The target was a thioesterase from a Chloroflexota bacterium.

Target sequence: MSVEVGMQTSWQKQVDAEMTADRWGNKGVMVLATPTLVGLLEGTAVRAIADHLEPGWATVGTHIDLRHLKATPVGDTLTLMAEVTAVDGRRVTFHVKAEDSTGVAGEGTHERVVIELARFLQRVGPTG

Starting antibody Fv, numbered sequentially along each chain: VH: EVQLVQSGAEVKKPGESLKISCKGSGYTFTFYRMHWVRQAPGQRLEWMGSINTTTGTPAYNQKFKDRFVFSLDTSVSTAYLQISSLKAEDTAVYYCARDERGAMAYWGQGTTVTVSS VL: DIQMTQSPSSVSASVGDRVTITCSASQGEFNLLNWYQQKPGKAPKLLIYHASSLESGVPSRFSGSGSGTDFTLTISSLQPEDFATYYCQYQEGIPFTFGGGTKLEIK

Here is the predicted structure of the unmutated complex.
């Protein structure tokens, strides 16, 4: 497996009503929810290195430190970005960022661990 | 080392056009939004707008939406500010600045533009 | 548009003095208030971001405080190299307005 510093990806997602704080129990707050943004940025980090993992290997998240810097309304488009900034054995560190039409909406760091999926699931599974 | 290097000073006449460049180095150019900031002689800093360097999509201060165009050439890690139909009041120093976490952490050296008849 | 009121417009002080500069925004929720120092003929330099976070390499005599719409930059013990103009800037909604500046002169 050849996960290296500088691996990166970006993609776009339009904010819809399912992505809002309202859907997280904060009734009537029709802007992008912080937990949704966290999930989108975690997924972006996964995308950034997916093609550099062998079949049967994956990553699991272990840390996220994110500032959600502004409210993004329904209908605006996010640019979601992740870049590998460090690799220490099987631990991979990312810089993650989201921008909307007016500027930076969120930015932070994320850590993931490369795992062999079958062995990992056997170790954590209730039947093992 | 992060560096932003701008094109040199310009002396122009009213009605002409110009294009200021801002070349970024020492970082992944397309990961960081680029701002443009103007400072007329003796005046405060004035935010003109910014550009998403991943998509090329600008966000303008409404004051500057008419004659000012932001653009990119990502193959050479460069942002551009184009000003058309120059007026005497466009005389200023123009800065590019790289965004980091909602702040302008790195600045170009500035490009002095003088518009005089 | 967010209006930024910065005061004083100028201040004259002695080396060793404590200097306080204030900045008020007409609206804002998220403390995205940044402070910049600009010396004559030079580009601005970021000092404080997000109201109170000290930028790397900035001396600890600089500090920022405040929340919502009212913010303060403090220099705890003024040094000769602190002669400059200081700007606040709120970066929550466009346009990202700068304050009018505070010119600090050392006696």
């Amino acid at each position: 497996m050849s996960v290296e510093v500088g691996m990166q990806t970006s993609w776009q997602k339009q904010v819809d009503a399912e992505m809002t704080a309202d859907r997280w129990g904060n009734k009537g707050v029709m802007v992008l929810a912080t937990p949704t943004l966290v999930g989108l940025l975690e997924g972006t980090a996964v995308r950034a290195i997916a093609d550099h993992l062998e079949p049967g290997w994956a990553t699991v998240g272990t840390h996220i430190d994110l500032r959600h810097l502004k409210a993004t309304p329904v209908g605006d488009t996010l640019t979601l970005m992740a870049e590998v900034t460090a690799v220490d054995g099987r631990r991979v560190t990312f810089h993650v960022k989201a921008e909307d039409s007016t500027g930076v909406a969120g930015e932070g760091t994320h850590e993931r661990v490369v795992i062999e999926l079958a062995r990992f699931l056997q170790r954590v599974g209730p039947t093992g | 080392e992060v560096q932003l290097v701008q094109s040199g000073a310009e002396v122009k006449k009213p009605g002409e056009s110009l294009k200021i460049s801002c070349k970024g180095s020492g970082y992944t150019f397309t990961f960081y939004r680029m701002h443009w900031v103007r400072q007329a002689p003796g005046q405060r800093l004035e935010w003109m707008g910014s550009i998403n360097t991943t998509t090329g999509t600008p966000a303008y201060n409404q004051k500057f939406k008419d004659r000012f165009v932001f653009s990119l050439d990502t193959s050479v890690s460069t942002a551009y500010l184009q000003i058309s139909s120059l007026k005497a009041e466009d005389t200023a120093v123009y800065y590019c600045a790289r965004d980091e976490r909602g702040a302008m952490a790195y600045w170009g050296q500035g490009t002095t533009v003088t518009v005089s008849s | 548009d967010i209006q930024m009121t910065q005061s004083p417009s100028s201040v004259s002080a002695s080396v060793g003095d404590r200097v306080t500069i204030t900045c008020s925004a007409s609206q804002g929720e998220f403390n995205l208030l940044n402070w910049y120092q600009q010396k004559p003929g030079k580009a601005p330099k970021l000092l404080i971001y997000h109201a109170s976070s000290l930028e790397s390499g900035v001396p600890s005599r600089f500090s920022g405080s405040g929340s919502g719409t009212d913010f303060t930059l403090t220099i705890s013990s003024l040094q000769p190299e602190d002669f400059a103009t200081y700007y606040c800037q709120y970066q929550e909604g466009i346009p990202f307005t700068f304050g009018g500046g505070t010119k600090l002169e050392i006696k």

All structures, and all judgments of whether a mutation strengthened, weakened or maintained binding, were computed rather than measured.

The first round combined VH threonine 53 to proline in CDR-H2 with VH arginine 101 to tyrosine in CDR-H3, for a predicted gain. Arg101 had rested against target Glu107 and made a backbone hydrogen bond to it. Tyr101 kept both interactions and also reached target Arg67 and Gly108, where a neutral ring plausibly suited the positive Arg67 better than another arginine did. Pro53 only grazed target Glu99, Thr53 having had no lasting contact, and VH Phe31 picked up target Val96. Neither mutation could be credited alone, and both passed into the parent, the best design so far.

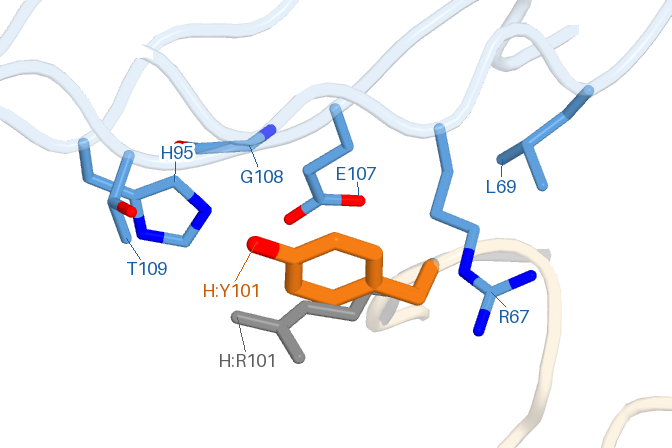
VH arginine 101 (gray) to tyrosine (orange), with target residues including Arg67, Glu107 and Gly108 in blue. The close-ups each come from a single predicted structure, whose polar contacts are dashed; the description keeps to bonds found in a majority of the models.

Round two paired VH arginine 33 to lysine in CDR-H1 with VH tyrosine 101 to phenylalanine. Predicted binding was far weaker. In the parent, Arg33 formed a salt bridge with target Glu99 and lay against Gly103. The variant could not be placed reliably on the target, so the effects of the shorter cation and the missing hydroxyl could not be separated. Both mutations were dropped.

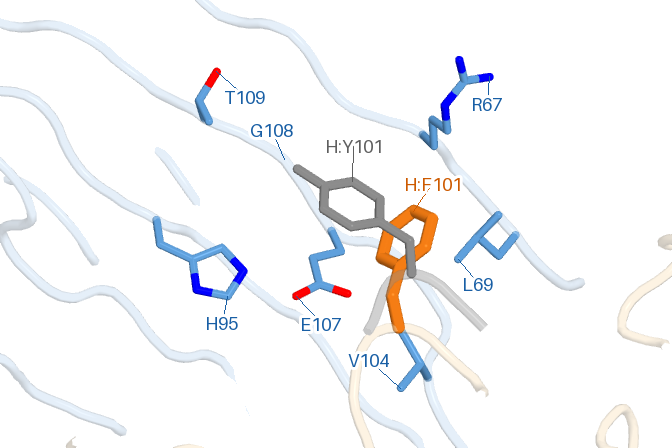
VH tyrosine 101 to phenylalanine, near target Arg67, His95 and Glu107.

In round three, VL phenylalanine 30 to tyrosine in CDR-L1 underperformed the parent in silico. Phe30 had touched target Lys70, while Tyr30 also met Leu69 and Ala71 and hydrogen-bonded to the Ala71 backbone. These added contacts did not explain the result, although the cost of stripping water from a hydroxyl can outweigh a new bond. Phenylalanine stayed.

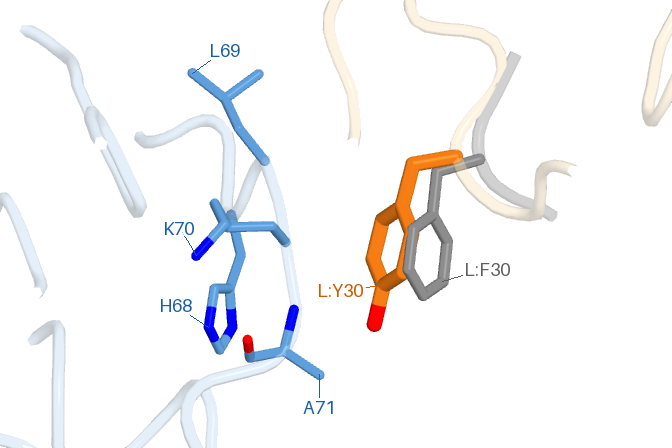
VL phenylalanine 30 to tyrosine, beside target His68, Leu69, Lys70 and Ala71.

Round four introduced VH aspartate 99 to leucine in CDR-H3 and VL phenylalanine 30 to histidine, which together brought a large predicted loss. Asp99 sat close to the similarly charged target Glu107, so removing it might have relieved repulsion. With no dependable model of the complex, the cause remained open: the aspartate may have supported its loop, or histidine may have been a poor partner for target Lys70. The parent was retained.

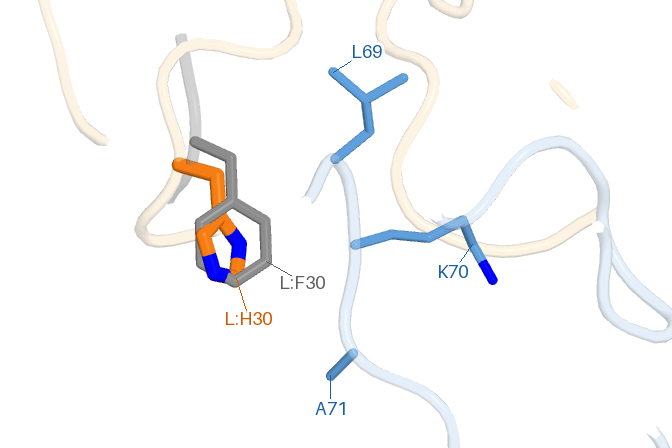
VL phenylalanine 30 to histidine, with target Leu69, Lys70 and Ala71.

VH phenylalanine 31 to leucine in CDR-H1, tested in round five, was predicted to destabilize the complex severely. The Phe31 ring covered a patch of target strands comprising Met81, Ala82, Glu83, His95, Val96 and Lys97, and the residue made a backbone hydrogen bond to Lys97. No convincing bound arrangement emerged for the variant, which was discarded. Leucine, though hydrophobic, probably lacked the breadth to span this patch.

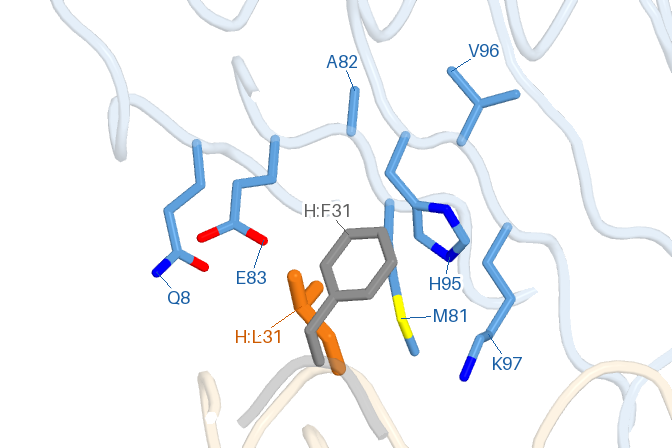
VH phenylalanine 31 to leucine, among target Met81, Glu83, His95 and Lys97.

Round six changed VH phenylalanine 31 to tryptophan and VH proline 53 to tryptophan, a pair expected to hurt binding greatly. Trp31 preserved the old contacts and added a hydrogen bond to target His95, but VH Tyr32 lost its own bond to that histidine. Trp53 found no consistent partner where proline had brushed target Glu99, although VH Asn52 gained a hydrogen bond to that glutamate. Either bulky ring might have strained its loop, but the contacts did not account for so large a loss. Neither was kept.

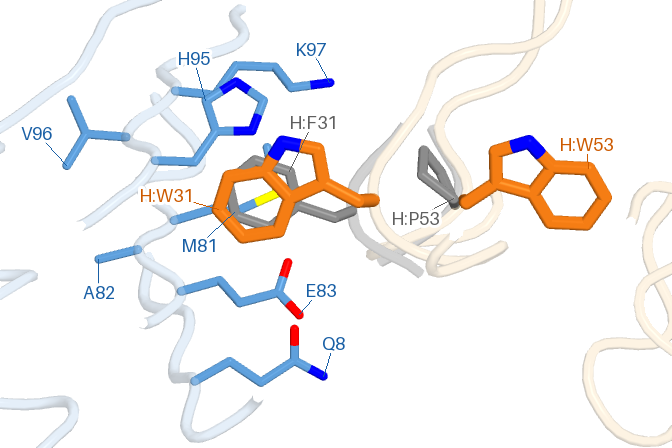
VH phenylalanine 31 to tryptophan and proline 53 to tryptophan, with target Met81, His95 and Lys97.

With VL glycine 93 to serine in CDR-L3, round seven produced stronger predicted binding. Neither residue made persistent contact with the target, so the interface offered no direct explanation. Serine allows less backbone freedom than glycine and may have steadied the loop that held VL Ile94 against target Thr102. Ser93 joined the parent.

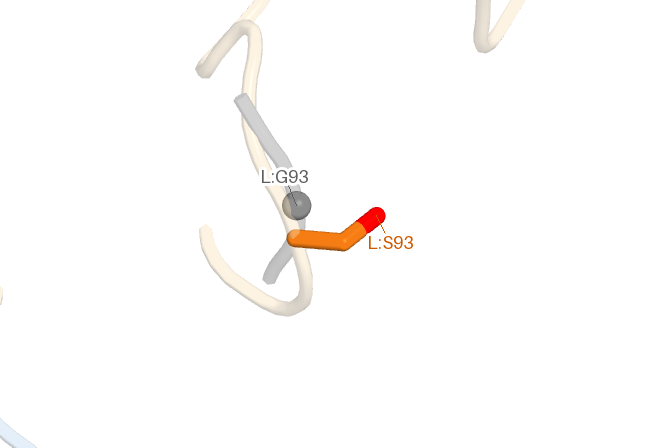
VL glycine 93 to serine, with no target residue near enough to be drawn.

Round eight took VH tyrosine 101 to lysine and gave a predicted loss. Lys101 kept the packing and backbone hydrogen bond with target Glu107 but gave up Arg67 and Gly108, much like the original arginine. This suggested that the ring's coverage was worth more than a positive charge beside the glutamate. Tyrosine remained.

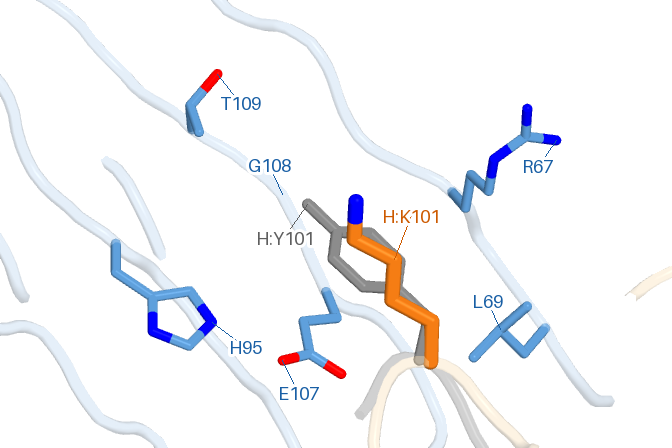
VH tyrosine 101 to lysine, facing target Arg67, Glu107 and Gly108.

In round nine, VH phenylalanine 31 to leucine was accompanied by VL isoleucine 94 to tyrosine in CDR-L3, and the variant greatly underperformed in silico. Its position was too uncertain to show what became of the Phe31 patch or of the Ile94 contact with target Thr102. Leu31 alone had already caused a large predicted loss, so little could be inferred about Tyr94. The parent stood.

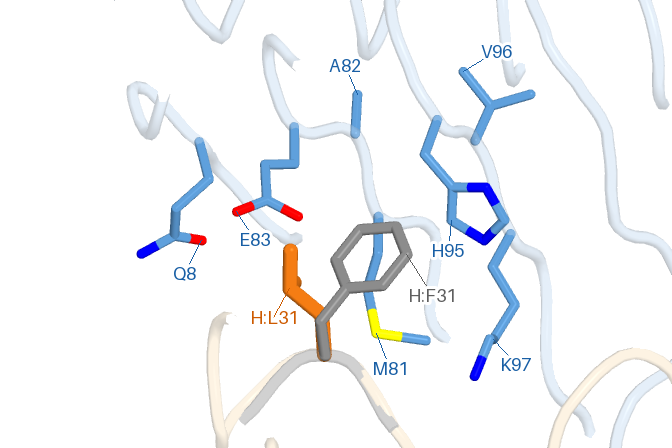
VH phenylalanine 31 to leucine, shown with target Met81, Ala82, Val96 and Lys97.

VH tyrosine 32 to tryptophan in CDR-H1 followed in round ten and was predicted to stabilize the complex. Tyr32 had both leaned on target His95 and hydrogen-bonded to it. Trp32 kept only the packing, while VH Tyr101 now also met His95. Surrounding the histidine with aromatic surface apparently more than repaid the missing bond, and Trp32 was carried forward.

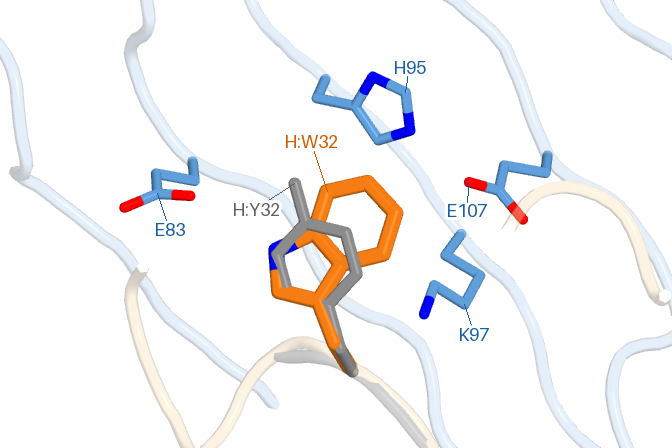
VH tyrosine 32 to tryptophan, near target Glu83, His95, Lys97 and Glu107.

Round eleven, VH arginine 33 to glutamine, left predicted binding much weaker. The modelled complex was too doubtful to supply new contacts, but a neutral amide could not reproduce the salt bridge to target Glu99, and the shorter side chain might also have missed Gly103. Arginine was kept.

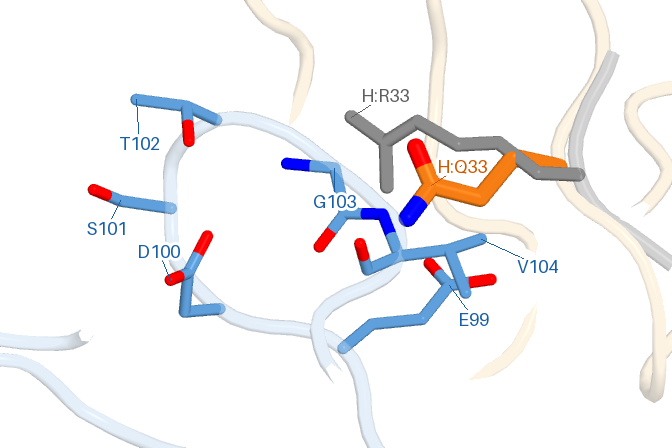
VH arginine 33 to glutamine, overlaid on the parent's pose, with target Glu99, Thr102 and Gly103.

In round twelve, VH threonine 54 to valine in CDR-H2 was expected to help binding. Thr54 had contacted only target Thr79, whereas Val54 also reached Ser10 and Met81. Exchanging a hydroxyl for a methyl at nearly constant size probably suited the nonpolar methionine bordering the VH Phe31 patch. VH Thr28 lost its packing against target Glu83 but still hydrogen-bonded to it. This variant became the parent.

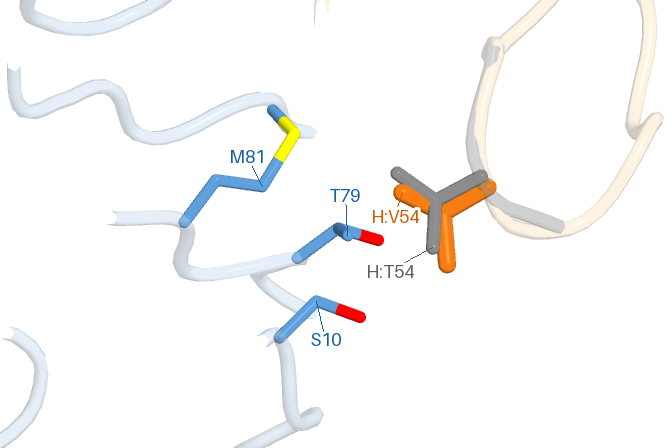
VH threonine 54 to valine, beside target Ser10, Thr79 and Met81.

Round thirteen applied VH phenylalanine 31 to leucine to this parent, with a large predicted loss. Leu31 held the backbone hydrogen bond to target Lys97 and touched Gln8, Met81 and Glu83, but it no longer packed against Ala82, His95, Val96 or Lys97. VH Tyr101 also lost contact with target His95. These changes supported the inference that leucine covered too little of the patch, and Phe31 stayed.

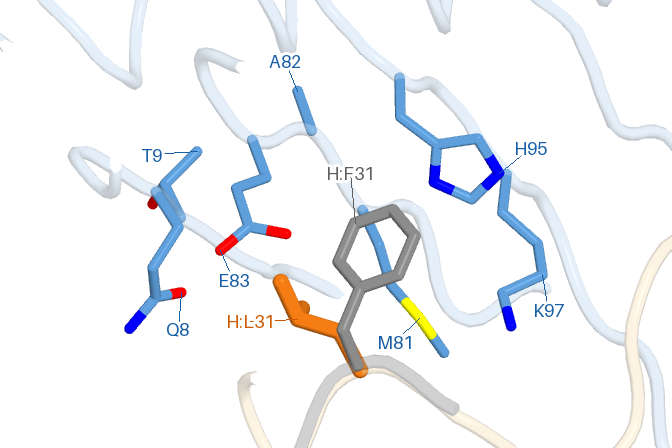
VH phenylalanine 31 to leucine, with target Gln8, Met81, Glu83 and His95.

In round fourteen, VH arginine 33 to lysine on its own was predicted to destabilize the complex greatly and was set aside. No trustworthy placement was obtained. Since lysine preserved the charge, the interaction with target Glu99 and Gly103 probably depended on arginine's reach and its flat, hydrogen-bonding guanidinium group. This mutation could have accounted for round two by itself, leaving the effect of VH Phe101 unknown.

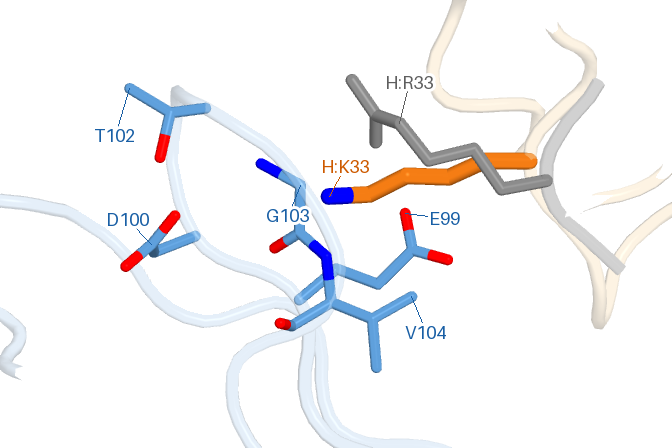
VH arginine 33 to lysine, superimposed on the parent's pose, near target Glu99, Asp100 and Gly103.

The best design overall carried VH Trp32, Pro53, Val54 and Tyr101 together with VL Ser93. It far outperformed the starting Fv in silico, and its interface was predicted with confidence.

Final design: VH: EVQLVQSGAEVKKPGESLKISCKGSGYTFTFWRMHWVRQAPGQRLEWMGSINPVTGTPAYNQKFKDRFVFSLDTSVSTAYLQISSLKAEDTAVYYCARDEYGAMAYWGQGTTVTVSS VL: DIQMTQSPSSVSASVGDRVTITCSASQGEFNLLNWYQQKPGKAPKLLIYHASSLESGVPSRFSGSGSGTDFTLTISSLQPEDFATYYCQYQESIPFTFGGGTKLEIK

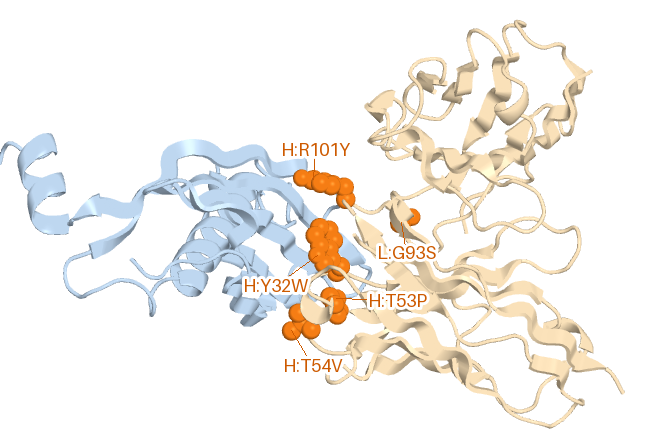
The final complex, with the target pale blue, the binder pale orange and the side chains that differ from the start as orange spheres.

Against this target, the predictions favored aromatic side chains over the strands: VH Phe31 across the patch around target Met81 and Lys97, VH Trp32 against target His95, and VH Tyr101 spanning target Arg67, His95, Glu107 and Gly108. They also favored arginine specifically at VH 33, opposite target Glu99, a small nonpolar valine at VH 54, and serine over glycine at the noncontacting VL 93. They disfavored leucine at VH 31, lysine or glutamine at VH 33, lysine at VH 101 and tyrosine at VL 30. Tryptophans at VH 31 and 53, and VH Leu99 with VL His30, were disfavored as pairs. Broad, well-fitted packing around a preserved salt bridge was a better guide to predicted binding than added hydrogen bonds.